# Fitting a minibinder to a DUF2511 protein

Let's begin with a tyrosine. It stands on a helix of our target, a DUF2511 domain-containing protein from Photobacterium leiognathi, offering a ring to pack against and a hydroxyl for hydrogen bonding. Our binder is a helical protein of 67 residues. Every structure here is computed, and each effect reflects a prediction of the interface, with nothing measured.

Here is the target: MKKISYVCMVLFAFSPNSFASERQVSFDEFGNEWPLTVNSGTIECRQGNSVVFITDGKEYAINGTAEDLGYKDIRPIWKDDTSTGIVEYAQVVANDEGISLEEAVSQLGGLPKVNINPLIQIGLALCE

And here is the starting binder: SLSKLSLEEIEKKSKEEFVKLLKEKLEILEKNFKDFKENSPYYLDAKEAIKIFEKAISSAKERIRRA

In silico complex, binder last:
């Protein structure tokens, strides 16, 4: 009866981390869905369910609670999304009006940002 | 001339197809918008993105009207 299966799990890769409130994230993990201009960093859940992205010693807010607590504005490192069709339309405007693509994008109000919600949800899951 | 009119019709249809694409993207953003808290950075970015798409749609419709 005690001759039980010897299913060996890779425990080292999933060592129990009973109080992990942080997780490493990177471009290598997310590929084209990576929303930031830096390649990696750490997501933490902090006081009051604030979600913070940490890179190079800087602490960026990625949810509203963290922003209210005064963490750094994420927008300087948040990628513009070039896959939404706005760039293609701005090129039509630029050609029609004889202006640069950059000027046409500016007339539209800029580009949408890449969806950051996957990082926010990772952080919120750490709050649990 | 007839050939000029034909080229303008082709350009107009292309712009109409682009307006349809932008409206589809806008609908996706508006759906996701309802799921966010008002004070999150993602909510504020979604509001900005909606404005960008609305301006692009309005601009494209005006160009179609002029054609």
């Amino acid at each position: 009866m005690k001759k039980i299966s010897y299913v060996c799990m890779v425990l080292f890769a999933f060592s129990p981390n009973s109080f992990a409130s942080e997780r490493q994230v990177s471009f290598d993990e997310f590929g084209n869905e990576w929303p930031l201009t830096v390649n990696s960093g750490t997501i933490e859940c902090r006081q009051g369910n604030s979600v913070v992205f940490i890179t190079d010693g800087k602490e960026y807010a990625i949810n509203g609670t963290a922003e209210d607590l005064g963490y750094k504005d994420i927008r300087p490192i948040w990628k513009d999304d070039t896959s939404t069709g706005i760039v293609e339309y701005a090129q039509v405007v630029a050609n029609d009006e004889g202006i640069s693509l950059e000027e046409a994008v500016s007339q539209l109000g800029g580009l949408p940002k890449v969806n950051i919600n996957p990082l926010i949800q990772i952080g919120l899951a750490l709050c649990e | 001339s007839l050939s000029k009119l034909s080229l303008e019709e082709i350009e107009k249809k292309s712009k109409e197809e682009f307006v349809k694409l932008l409206k589809e993207k806008l609908e996706i953003l508006e759906k996701n918008f309802k799921d966010f808290k008002e004070n999150s950075p993602y909510y504020l970015d979604a509001k900005e993105a909606i404005k960008i798409f609305e301006k692009a749609i309005s601009s494209a419709k005006e160009r179609i009207r002029r054609a």

The tyrosine is target Y89. The binder's second helix runs past it, along the target's G109 to K113 loop, and toward target E67 and W78. The first helix lies near target E88 and D96. Each candidate is built on the running best and compared with it.

## D45->Q

We take D45->Q first, and predicted binding improves. In the binder's second helix, D45 rests against target W78 and K113. Glutamine keeps that packing and adds a hydrogen bond to target R75, plausibly because it reaches farther. We carry it forward.

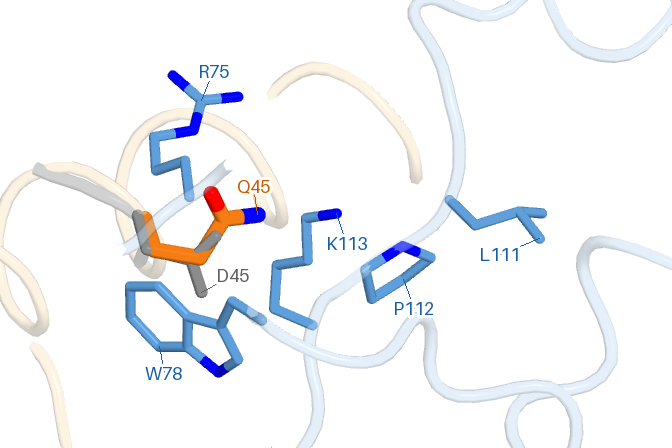
D45->Q beside target R75, W78 and K113, with the old side chain gray, the new one orange and target residues blue. Each close-up shows one of several predicted models, with close polar atoms joined by dashes; the text follows the consensus of the predictions, so the two can differ.

## S59->D/A60->L

The S59->D/A60->L variant, set against the running best, is predicted to be a weaker binder. Both original residues, late in the second helix, pack against target Y89 and hydrogen-bond to it. The variant has no reliable pose, so we cannot see what the added charge and bulk do, or blame either mutation. The running best stays.

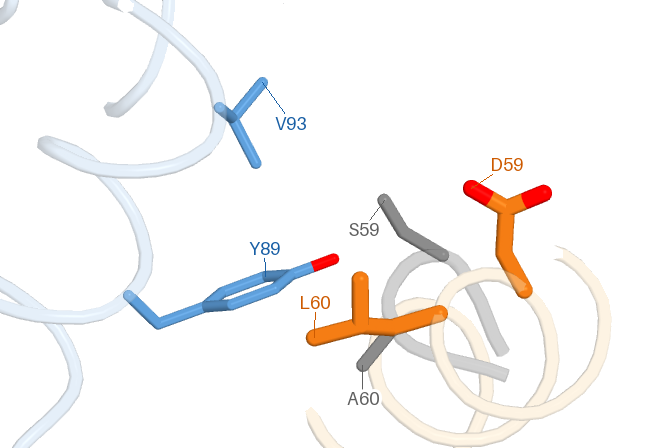
S59->D/A60->L with target Y89 and V93.

## L44->R

For L44->R, computed binding improves relative to the running best. The leucine, in the second helix, has no lasting contact with the target. Arginine, long and positively charged, forms a salt bridge with target E67, the likely source of the gain. We keep it.

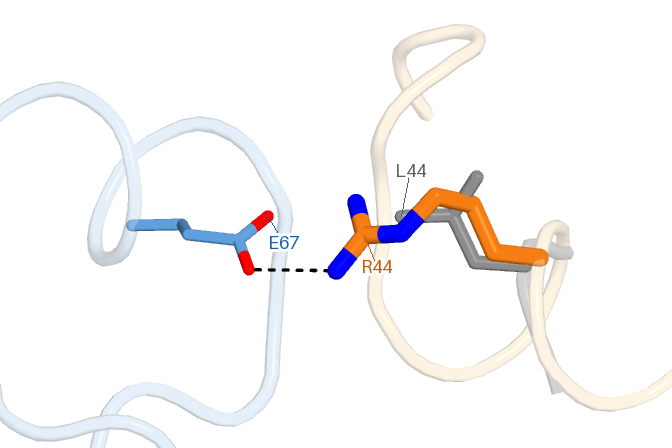
L44->R with target E67.

## L21->Y/E48->R

Modeling suggests that, upon L21->Y/E48->R, the binder gains affinity. In the first helix, L21 has no steady target partner, whereas tyrosine hydrogen-bonds to the backbone of target S83 and lies against T84 and G85. Binder L22 now meets that glycine too.

In the second helix, E48 gives up a salt bridge with target R75, and arginine hydrogen-bonds to the backbone of target G109 and L111. Arginine is a good donor for backbone carbonyls, but we cannot divide the credit. Both mutations go forward.

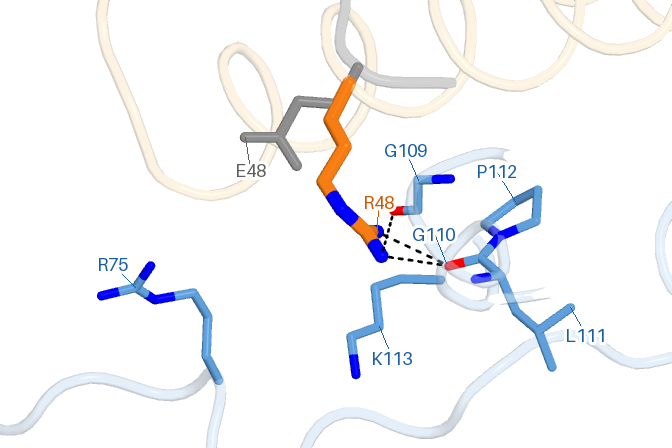
E48->R with target R75 and the loop from G109 to K113.

## K15->R/R63->Q

Following K15->R/R63->Q, the binder is expected to bind far less tightly. K15, in the first helix, only grazes target D96 by now. R63, in the second, hydrogen-bonds to target Y89, packs against it and V93, and forms salt bridges with D96 and E97.

Neutral glutamine cannot make those salt bridges, so I suspect position 63. But the mutations come together and yield no dependable pose, so this is an inference. We keep neither.

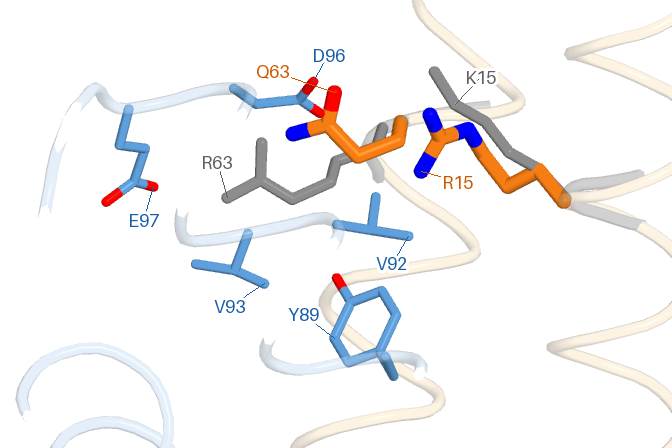
K15->R/R63->Q laid onto the earlier pose, with target Y89, V93, D96 and E97.

## P41->N

With P41->N, predicted binding holds about level. The proline opens the second helix, against target I62, N63 and E67. Asparagine hydrogen-bonds to target D73 and, through backbone, to E67, while packing against E67 and R75.

The pose also shifts. Binder K37 gains a salt bridge with target D68, while binder Y21 and L22 lose contacts along target S83 to G85. Gains and losses may cancel, and proline stays.

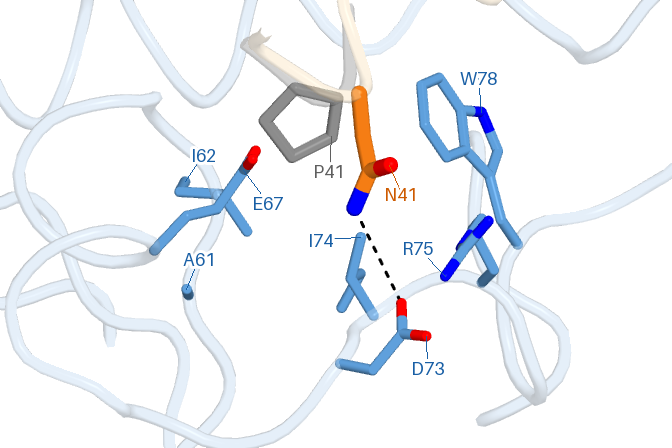
P41->N with target I62, E67, D73 and R75.

## I52->Y

The I52->Y variant is a much weaker binder in the prediction. I52, midway along the second helix, nestles against target I86 and the loop from G109 to P112. Tyrosine is probably too large for that space, although the model finds no trustworthy pose to show us. We retain isoleucine.

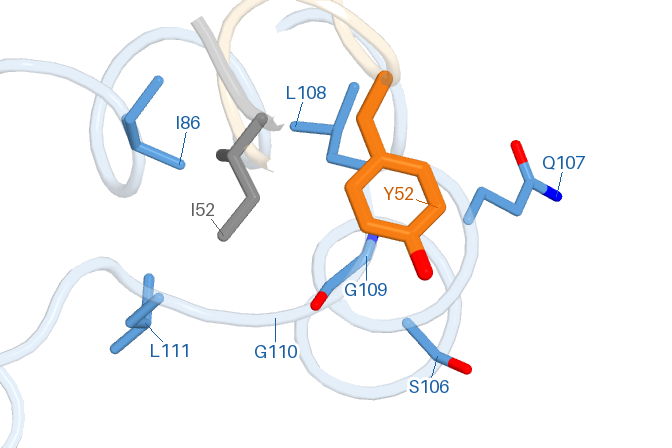
I52->Y laid onto the earlier pose, with target I86 and S106 through L111.

## E38->T/I52->Q

For E38->T/I52->Q, computed binding deteriorates sharply, and no convincing pose emerges. E38 sits in the binder's loop without a stable target contact, which points suspicion toward position 52. Glutamine would bring a longer, polar side chain against target I86 and its neighboring loop. We cannot exclude an effect of T38, and both mutations are dropped.

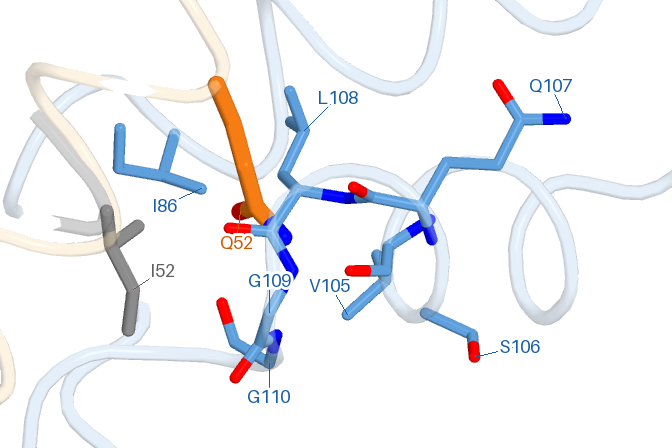
I52->Q laid onto the earlier pose, with target I86 and V105 through G110.

## K55->F/S59->D/A60->L

Modeling suggests that K55->F/S59->D/A60->L gains affinity for the target. In the second helix, K55 hydrogen-bonds to the backbone of target Q107 and packs against Q107 and L108. Phenylalanine keeps only the L108 contact, a natural hydrophobic pairing. D59 still hydrogen-bonds to target Y89, and both D59 and L60 pack against it, though their backbone hydrogen bonds to it disappear. Binder I52 trades target G109 through L111 for L108.

You will recognize D59 and L60, which fared worse earlier. F55 may make the difference, but the binder has also acquired Y21, R44 and R48 since then. The same pair can evidently fare differently in a new setting. All three mutations go forward.

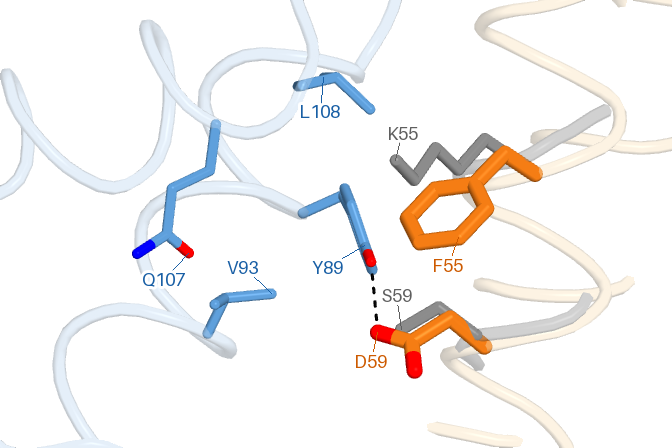
S59->D and K55->F with target Y89, V93, Q107 and L108.

## N32->D

Following N32->D, the binder is expected to bind about as tightly as the running best. N32, in the first helix, has no persistent target contact, and aspartate merely brushes target N115. Binder A49 picks up packing against target P112, with no evident benefit. Position 32 seems peripheral, and we leave it as it is.

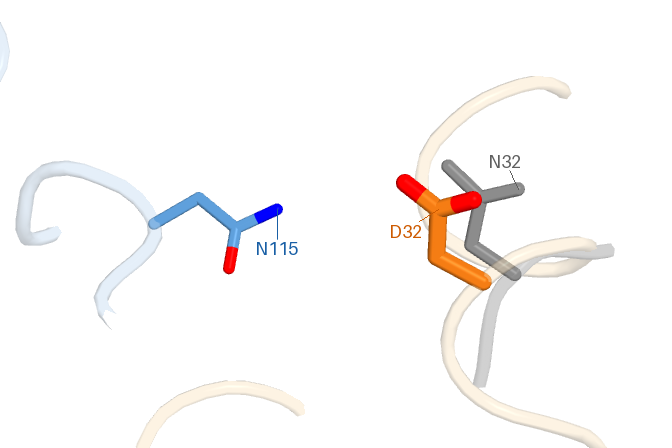
N32->D with target N115.

## K25->S

With K25->S, predicted binding holds. This first-helix lysine skims target T84, while the shorter serine packs against it and hydrogen-bonds to its backbone. Some packing appears elsewhere, but binder R48 loses its hydrogen bond to the backbone of target L111. A new hydrogen bond need not bring a net gain, and K25 stays.

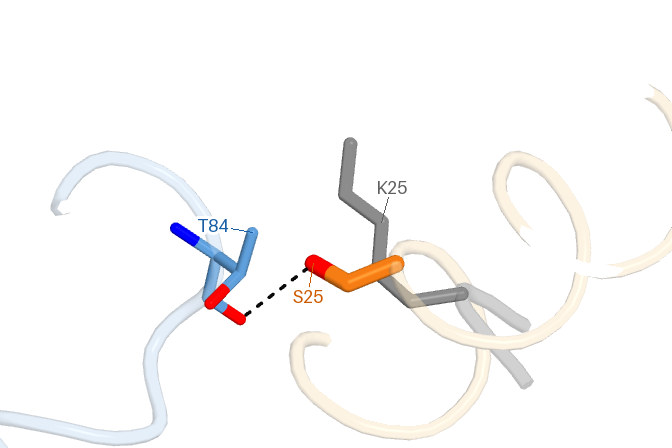
K25->S with target T84.

## R48->E/D59->S

The R48->E/D59->S variant, which restores two starting residues, is predicted to be a far weaker binder. Glutamate recovers the salt bridge with target R75 but forfeits arginine's hydrogen bonds to the backbone of target G109 and L111. Serine keeps a hydrogen bond to target Y89 but no longer packs against it.

Notice that R48 lies close to the like-charged target R75, so charge matching alone would favor glutamate. The backbone bonds may matter more, or the packing at position 59 may, and this candidate cannot separate them. R48 and D59 remain.

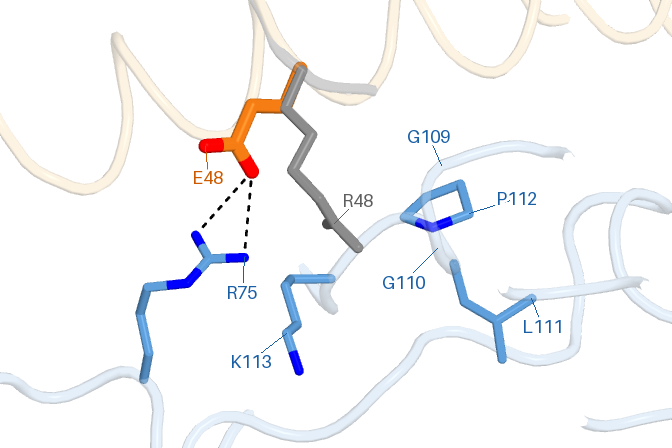
R48->E with target R75 and the loop from G109 to K113.

## F18->L/F36->M

For F18->L/F36->M, computed binding improves. In the first helix, leucine touches the same target residues as F18: G85, E88 and Y89. In the binder's loop, methionine loses the contact that F36 makes with target N117.

Meanwhile, binder K15, Y21 and L22 gain packing against target V92, G85 and I86, respectively. Perhaps the smaller leucine lets the first helix settle closer, but neither mutation is tested alone. We adopt both.

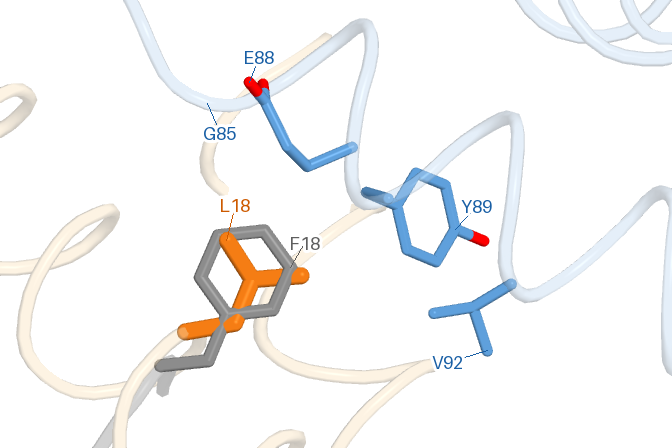
F18->L with target G85, E88, Y89 and V92.

## S40->Y

Modeling suggests that, upon S40->Y, the binder loses affinity. S40, in the binder's loop, sits against target N63, whereas tyrosine hydrogen-bonds to target N117. Binder P41 exchanges target E67 for I120, and binder Y42 loses its packing against target N115 and I116. The large ring appears to unseat its neighbors, so we stay with serine.

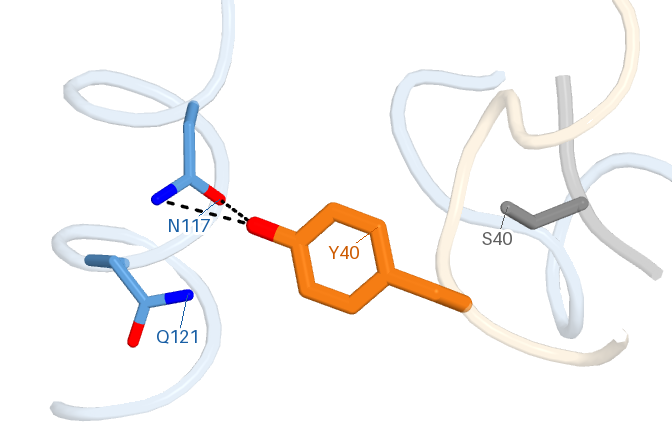
S40->Y, with the old binder laid onto the new pose, beside target N117 and Q121.

## S40->G

Following S40->G, the binder is expected to bind about as tightly as before. Glycine replaces serine's packing against target N63 with faint contacts to N63, G64 and E67. Taken with the tyrosine result, this suggests that staying small matters more here than the serine hydroxyl. The running best is unchanged.

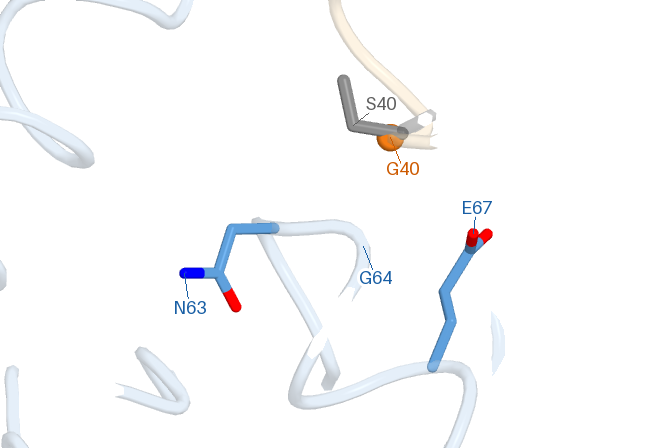
S40->G with target N63, G64 and E67.

## I52->T

With I52->T, predicted binding holds. By this stage, I52 packs only against target I86, and threonine does the same. Both are compact and branch close to the backbone, unlike tyrosine and glutamine. Shape may therefore count for more than strict hydrophobicity, though those longer residues were tried in an earlier setting. Isoleucine stays.

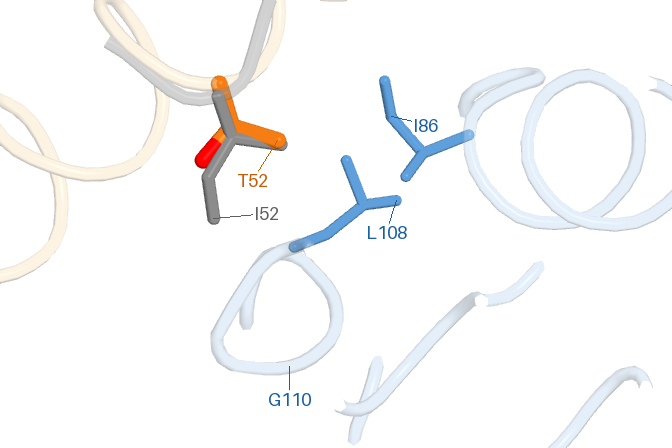
I52->T with target I86, L108 and G110.

## What this target wants

The overall best is the candidate that introduces F18->L/F36->M and inherits Y21, R44, Q45, R48, F55, D59 and L60. It is predicted to bind far better than the start, with a confidently modeled interface.

Here is its sequence: SLSKLSLEEIEKKSKEELVKYLKEKLEILEKNFKDMKENSPYYRQAKRAIKIFEFAISDLKERIRRA

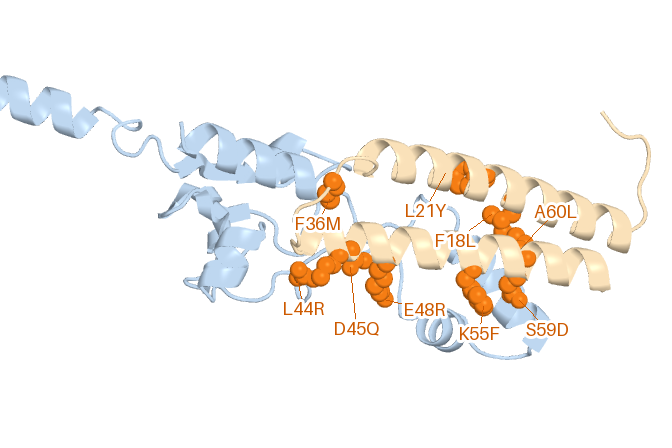
The final complex, with the target pale blue, the binder pale orange and side chains that differ from the start as orange spheres.

So we return to target Y89. The predictions favor surrounding it with binder L18, A56, D59 and L60, with aspartate supplying a hydrogen bond, and keeping binder R63 paired with target D96 and E97. They favor a compact, branched residue at binder position 52 against target I86, flanked by F53 on target P112 and F55 on target L108.

Along the target's loops, they favor hydrogen bonds from binder Y21 to the S83 backbone, R48 to the G109 backbone and Y42 to N115. Binder R44 supplies a positive charge for target E67, and Q45 rests against target W78 and K113. Only those last two mutations improve the prediction in isolation, and the others are supported in combination.

The predictions argue against a large ring at binder position 40 or 52, and against restoring E48 and S59 together. With less certainty, they also discourage a long polar side chain at 52 and removing the positive charge at 63.